# Exploring a nanobody against a bacterial 4,5-dioxygenase

The target, a bacterial 4,5-dioxygenase: MQVVMVGPQSGVIVQRIKGYHAHVYYDAATMEQARELCEEAARLFPVTMGRMHQKPVGPHPDWSCQLAFGPEVVGVVLPWLALYRKGLVVFMHPETGDELADHRDHAIWMGAVRPLNLSVFGG

The starting nanobody: EVQLVESGGGLVQAGGSLRLFCAASGFTVSSYMMAWLRQAPGKRREWVALILKDGTTHYADSVKDRFTISRDNAKNTVSLQMNSLKPEDTAIYFCARYPAYRIDLWGQGTQVTVSS

The predicted pose of the binder on its target:
Amino acid sequence: MQVVMVGPQSGVIVQRIKGYHAHVYYDAATMEQARELCEEAARLFPVTMGRMHQKPVGPHPDWSCQLAFGPEVVGVVLPWLALYRKGLVVFMHPETGDELADHRDHAIWMGAVRPLNLSVFGG
Amino acid sequence: EVQLVESGGGLVQAGGSLRLFCAASGFTVSSYMMAWLRQAPGKRREWVALILKDGTTHYADSVKDRFTISRDNAKNTVSLQMNSLKPEDTAIYFCARYPAYRIDLWGQGTQVTVSS
Repeated sequence: MQVVMVGPQSGVIVQRIKGYHAHVYYDAATMEQARELCEEAARLFPVTMGRMHQKPVGPHPDWSCQLAFGPEVVGVVLPWLALYRKGLVVFMHPETGDELADHRDHAIWMGAVRPLNLSVFGG
Repeated sequence: EVQLVESGGGLVQAGGSLRLFCAASGFTVSSYMMAWLRQAPGKRREWVALILKDGTTHYADSVKDRFTISRDNAKNTVSLQMNSLKPEDTAIYFCARYPAYRIDLWGQGTQVTVSS
């Protein structure tokens, strides 16, 4: 298979990853487990921990907490989450500037795939 | 044998400075993300400074502009310069290597005590 590379003036879109979001999903029974995971991530890495939501927000079908981090640390944060999430579902995606594609096409699921409400992005 | 040994801790007055050293053996420090973490009494370990393979550095907000992480590839060491020290900086300081699948190579730690 041959990949044809063309420059920006020829209409090829070059995506850059500006950062990552990892959403740790939980319910009332697992919320404290998720809090411990997210707080530990923020203690060990340059990761920004968001609010611990107690309702579905945005595209997310479950309660969740956002972890935001730069591309320079994804190589340590991703395997750490894989090892320590235990039974929690984690939805991770890059930030490329295209929110719909980031959630639909560039999704990384740990544990299970959950149905996202993509209509919040107009798709 | 892969090993990290911290040194340079001690008692220092508030407002003072201290430099910590981490000697690595069995691997090359420039091939890994390296970090300093600390554990204050009754608290869990938290990162304070990171240095990436390309030399880029990151700092926790609580130490930004006061602490500087650096490495010396010829000596295979990582150091932490700590300036304008506060009593809340009192902790055991650990040097750590962050490989993708193992994040738990730590030294034994070095105590830093900042008196008021």

The site comprises the target's helical residues E36, E40, A42, R43, L44, V76, P79, W80, L83 and Y84, plus loop residues F45, P46, E72 and V73. Nanobody numbering is sequential.

In the nanobody's framework, R44 forms salt bridges with target E36 and E40, while W47 lies along target residues 43 to 46. CDR2 meets target P46 and E72, and CDR3 reaches L44, F45 and W80.

All structures and binding changes here are computed, not measured. Each variant mutates the reference, the best design so far, and is compared with it.

## L50→R and Y98→Q

Q: Is the L50→R, Y98→Q variant a stronger or a weaker candidate for binding?

A: Much weaker, the prediction says. In the reference, CDR2's L50 rests against target P46, while CDR3's Y98 lies on target F45 and hydrogen-bonds to the L44 backbone. The variant has no reliable pose. Both mutations put polar groups against nonpolar surface, so either could be responsible.

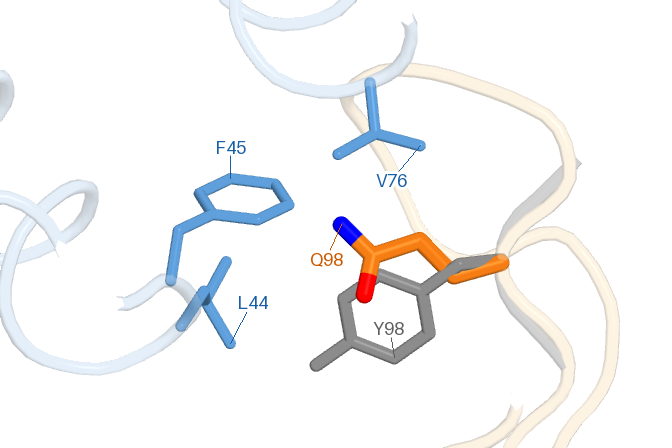
Y98→Q overlaid on the reference pose near target L44, F45 and V76, with the old side chain gray, the new orange and the target blue. Each close-up shows one of several predicted models, with close polar atoms joined by dashes; the text goes by what most predictions agree on, which may be fewer bonds.

## Y98→W and A100→T

Q: Is the target bound less tightly after Y98→W and A100→T?

A: Yes, less tightly, as modelled, and the pose becomes uncertain. Tryptophan stays aromatic but lacks tyrosine's hydroxyl, while threonine enlarges CDR3's A100, which only grazes target G75 and P79. Their effects cannot be separated here.

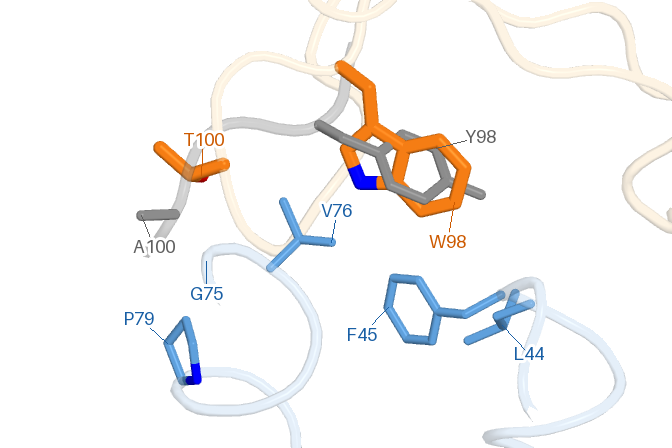
Y98→W and A100→T with target L44, F45, G75, V76 and P79.

## Y98→R and A100→L

Q: Is Y98→R with A100→L a gain, a loss or neutral for binding?

A: A large predicted loss, with no dependable pose. Arginine puts a charge where a ring meets target F45, and leucine may crowd the surface near P79.

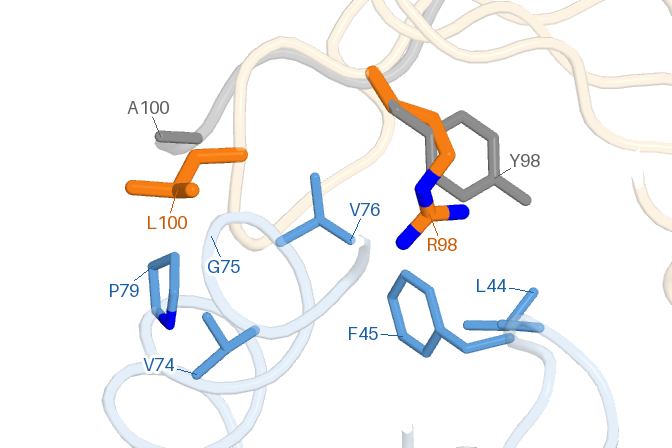
Y98→R and A100→L overlaid on the reference pose, with target residues including L44, F45 and P79.

## D54→T and T56→S

Q: In your opinion, do D54→T and T56→S push affinity up or down?

A: Up, by the computation. Neither CDR2 position holds a steady target contact before or after, so the contacts offer no explanation. Removing a negative charge from the loop facing target E72 might help. Both mutations enter the reference.

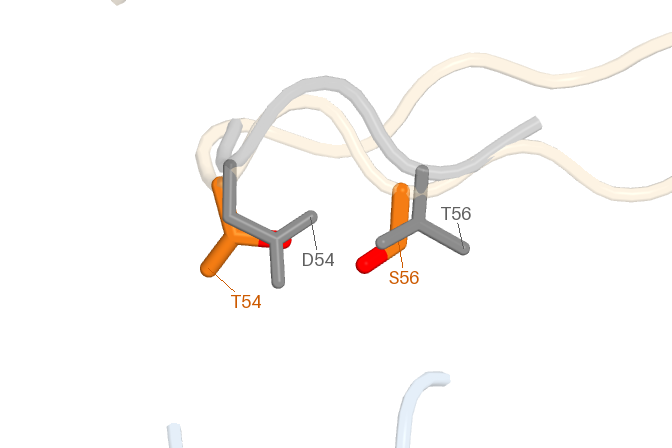
D54→T and T56→S, with no target residue close enough to draw.

## L52→K and Y101→V

Q: What do L52→K and Y101→V do to affinity?

A: They lower it sharply in the prediction, leaving no trustworthy pose. In the reference, CDR2's L52 leans on target E72, and CDR3's Y101 covers target P79 and L83. One mutation adds charge and the other removes a ring, so the cause is ambiguous.

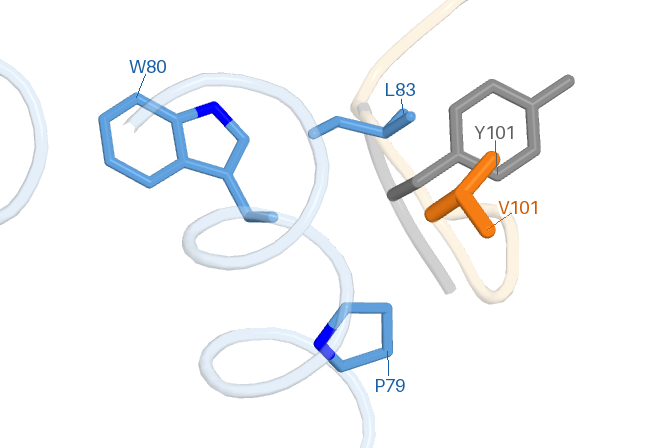
Y101→V with target P79, W80 and L83.

## Y101→N and R102→Y

Q: Do Y101→N and R102→Y make a stronger or a weaker candidate?

A: Weaker, the model suggests. N101 keeps the contacts with target P79 and L83 and adds a backbone-to-backbone hydrogen bond with W80. Y102 brushes target W80, L83 and Y84, where R102 has no steady contact, and the binder's Y98 gains packing against V76. These additions do not explain the decline: more contacts need not mean a better design.

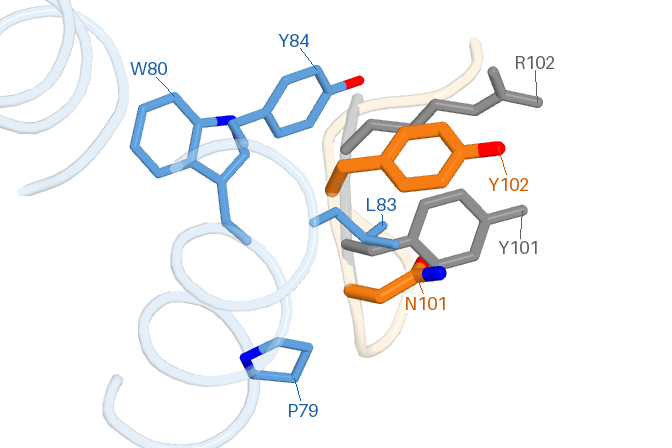
Y101→N and R102→Y with target P79, W80, L83 and Y84.

## L52→K and Y101→R

Q: Does the nanobody hold the target less tightly after L52→K and Y101→R?

A: Yes, far less tightly, it is predicted, and no convincing pose emerges. Arginine brings charge to the target's nonpolar P79 and L83, but L52→K, shared with an earlier setback, is also suspect.

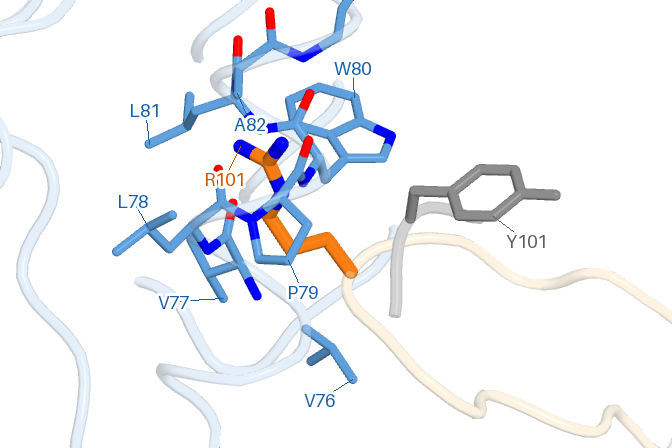
Y101→R overlaid on the reference pose beside target residues V76 through L83.

## Y98→K

Q: How would you label Y98→K: gain, loss or neutral?

A: A large computed loss, with the pose unresolved. This mutation stands alone, so position 98 itself matters. A flexible, charged lysine probably cannot reproduce tyrosine's flat contact with target F45 together with its hydrogen bond to L44.

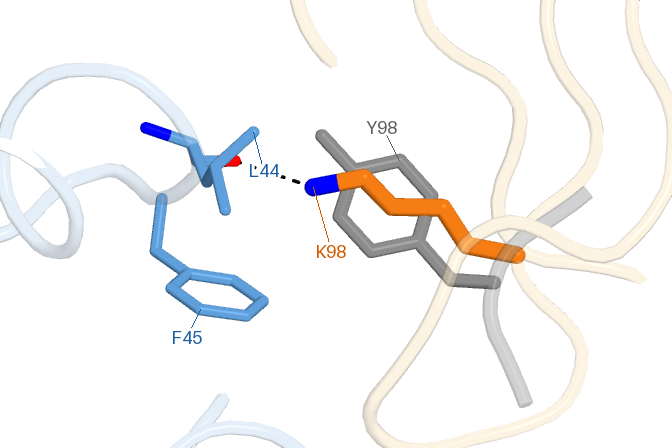
Y98→K with target L44 and F45.

## L52→K

Q: Would you expect L52→K alone to move affinity up or down?

A: Far down, as modelled. Lysine beside target E72 looks like a salt bridge in waiting, yet no reliable pose results. Leucine's packing against the glutamate may matter more than charge pairing. This mutation could account for both earlier losses that include it, so those say little about position 101.

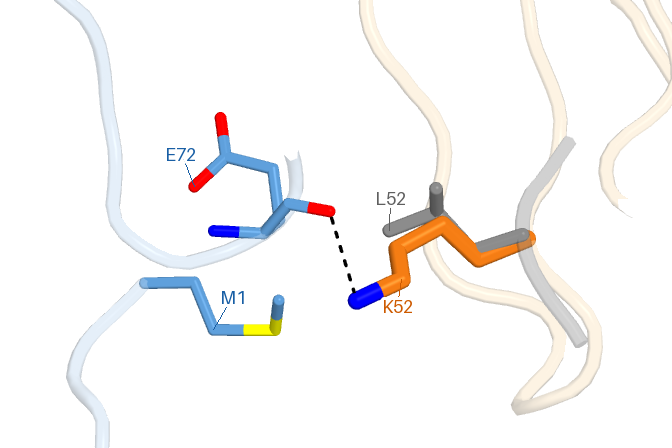
L52→K with target M1 and E72.

## P99→R and Y101→A

Q: What effect do P99→R and Y101→A have on affinity?

A: They raise predicted affinity. CDR3's P99 skims target V76, whereas R99 has no steady contact. A101 packs against target P79 and W80 in place of tyrosine's P79 and L83, and the binder's S56 gains a hydrogen bond to target E72. A smaller side chain or a loop freed from proline may let the nanobody settle differently. Both mutations join the reference, sharing the credit.

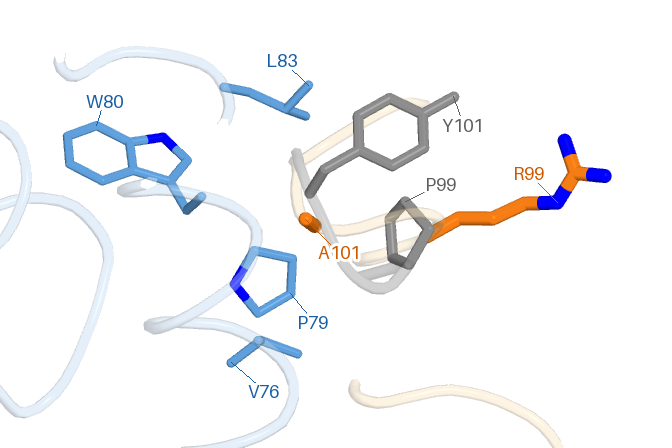
Y101→A and P99→R with target V76, P79, W80 and L83.

## L50→V and A101→I

Q: Is the L50→V, A101→I variant a stronger or a weaker prospect?

A: Weaker, by prediction. V50 still meets target P46, and I101 adds L83 to P79 and W80. Elsewhere, however, CDR1's M33 leaves target V76, framework R44 loses its salt bridge to E36, and framework E46 parts from R43. The pair seems to shift the whole nanobody.

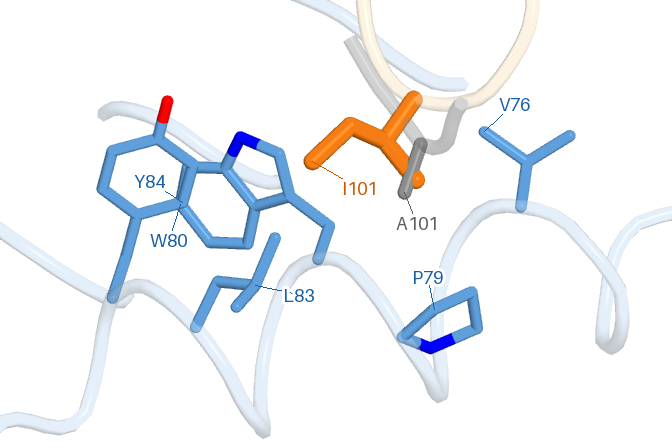
A101→I with target V76, P79, W80, L83 and Y84.

## Y98→I and A101→Q

Q: Is binding looser after Y98→I and A101→Q?

A: Yes, much looser in the calculation, with no settled pose. Isoleucine's side chain cannot hydrogen-bond to target L44, and glutamine brings polar bulk to P79 and W80. Either may hurt.

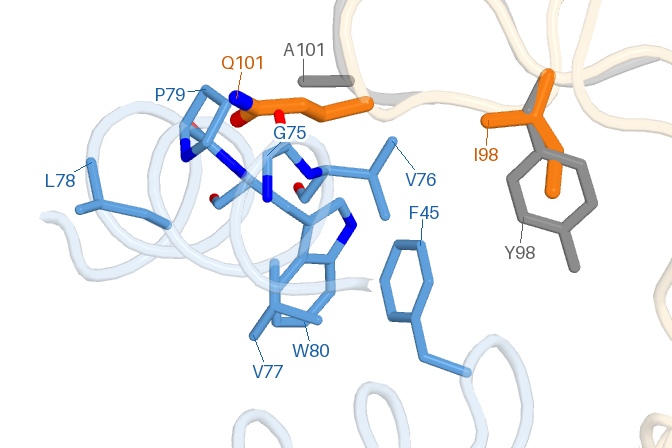
A101→Q and Y98→I overlaid on the reference pose, with target F45 and G75 through W80.

## A100→D

Q: Does A100→D count as a gain, a loss or neutral?

A: A predicted gain, and it is carried into the reference. Alanine and aspartate both make only glancing contact with target L83, so the contacts leave the benefit unexplained.

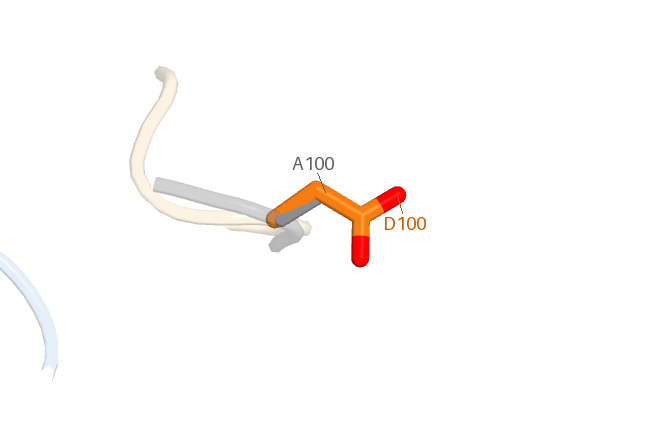
A100→D, with no target residue near enough to draw.

## Y98→W

Q: What is your view: does Y98→W alone push affinity up or down?

A: Steeply down, the model says. Tryptophan packs against target L44 and F45, but the hydrogen bond to the L44 backbone disappears. An aromatic ring alone seems insufficient; tyrosine's shape and hydroxyl probably both count.

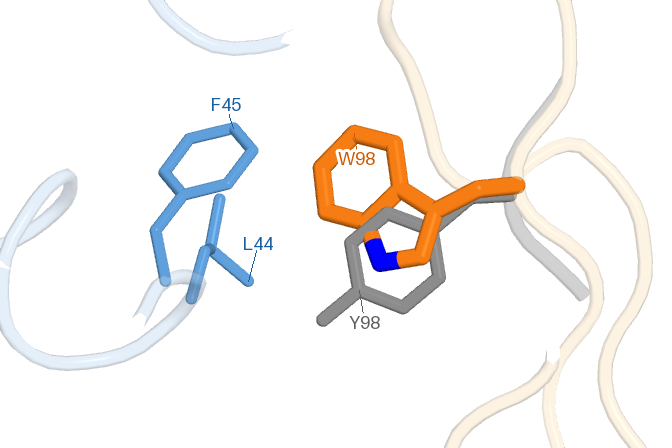
Y98→W with target L44 and F45.

## L50→I and Y98→D

Q: What happens to affinity with L50→I and Y98→D?

A: Predicted affinity falls greatly, and the pose cannot be placed with confidence. Isoleucine is a mild change beside target P46. Aspartate, short and charged, is the likelier cause, since it can hardly replace tyrosine at L44 and F45.

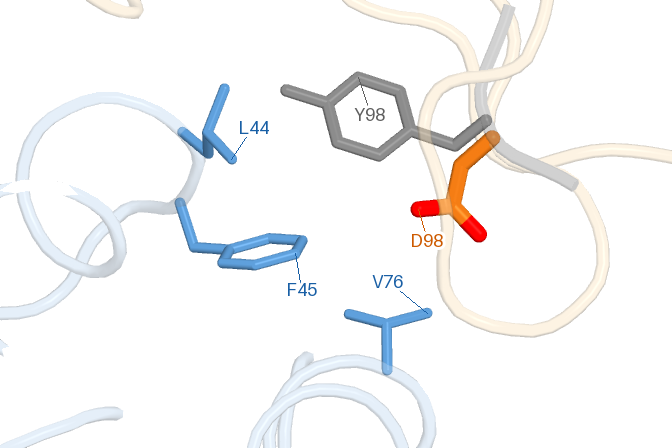
Y98→D with target L44, F45 and V76.

## A101→V

Q: Does A101→V give a stronger or a weaker candidate?

A: Weaker, as computed. In the current reference, A101 touches target V76, P79 and W80; valine keeps the latter two but loses V76. Its branching may prevent a close approach, which also fits the isoleucine variant.

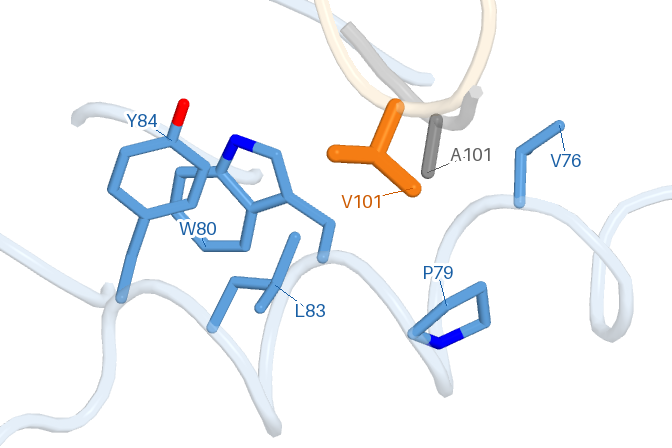
A101→V with target V76, P79, W80, L83 and Y84.

## The overall best design

The best design carries D54→T, T56→S, P99→R, A100→D and Y101→A: EVQLVESGGGLVQAGGSLRLFCAASGFTVSSYMMAWLRQAPGKRREWVALILKTGSTHYADSVKDRFTISRDNAKNTVSLQMNSLKPEDTAIYFCARYRDARIDLWGQGTQVTVSS

It is predicted to bind far better than the start, though its modelled interface is only moderately confident.

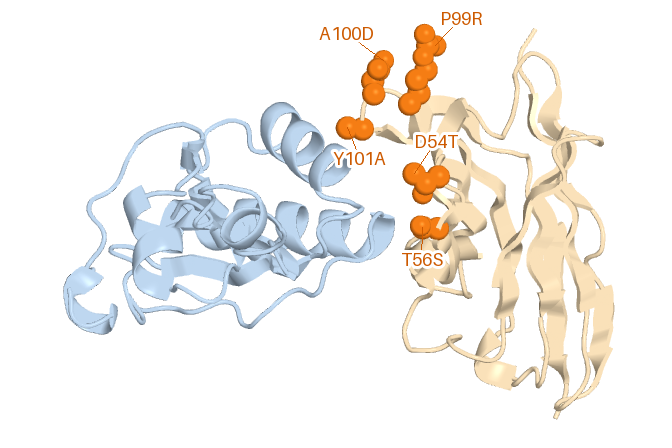
The final complex, with the target pale blue, the binder pale orange and side chains that differ from the start as orange spheres.

## What this target wants

The predictions favor tyrosine at binder position 98, lying on target F45 and hydrogen-bonding to the L44 backbone; every variant replacing it fares worse. They prefer leucine to lysine at 52, against target E72. Leucine at 50, against P46, is worth keeping, although it is only ever mutated in pairs.

In the final CDR3, they favor a small alanine at 101, against target V76, P79 and W80, and aspartate over alanine at 100. T54, S56 and R99 arrive in pairs, so their individual value is unknown.

The rest of the modelled interface goes unmutated. Binder W47 packs along target R43 to P46 and hydrogen-bonds to that region's backbone, R44 pairs with E36, E46 meets R43, H58 hydrogen-bonds to E72, and M33 rests on V76.

The predictions argue against replacing Y98, introducing lysine at 52, or putting a branched side chain at 101, even when that adds a local contact.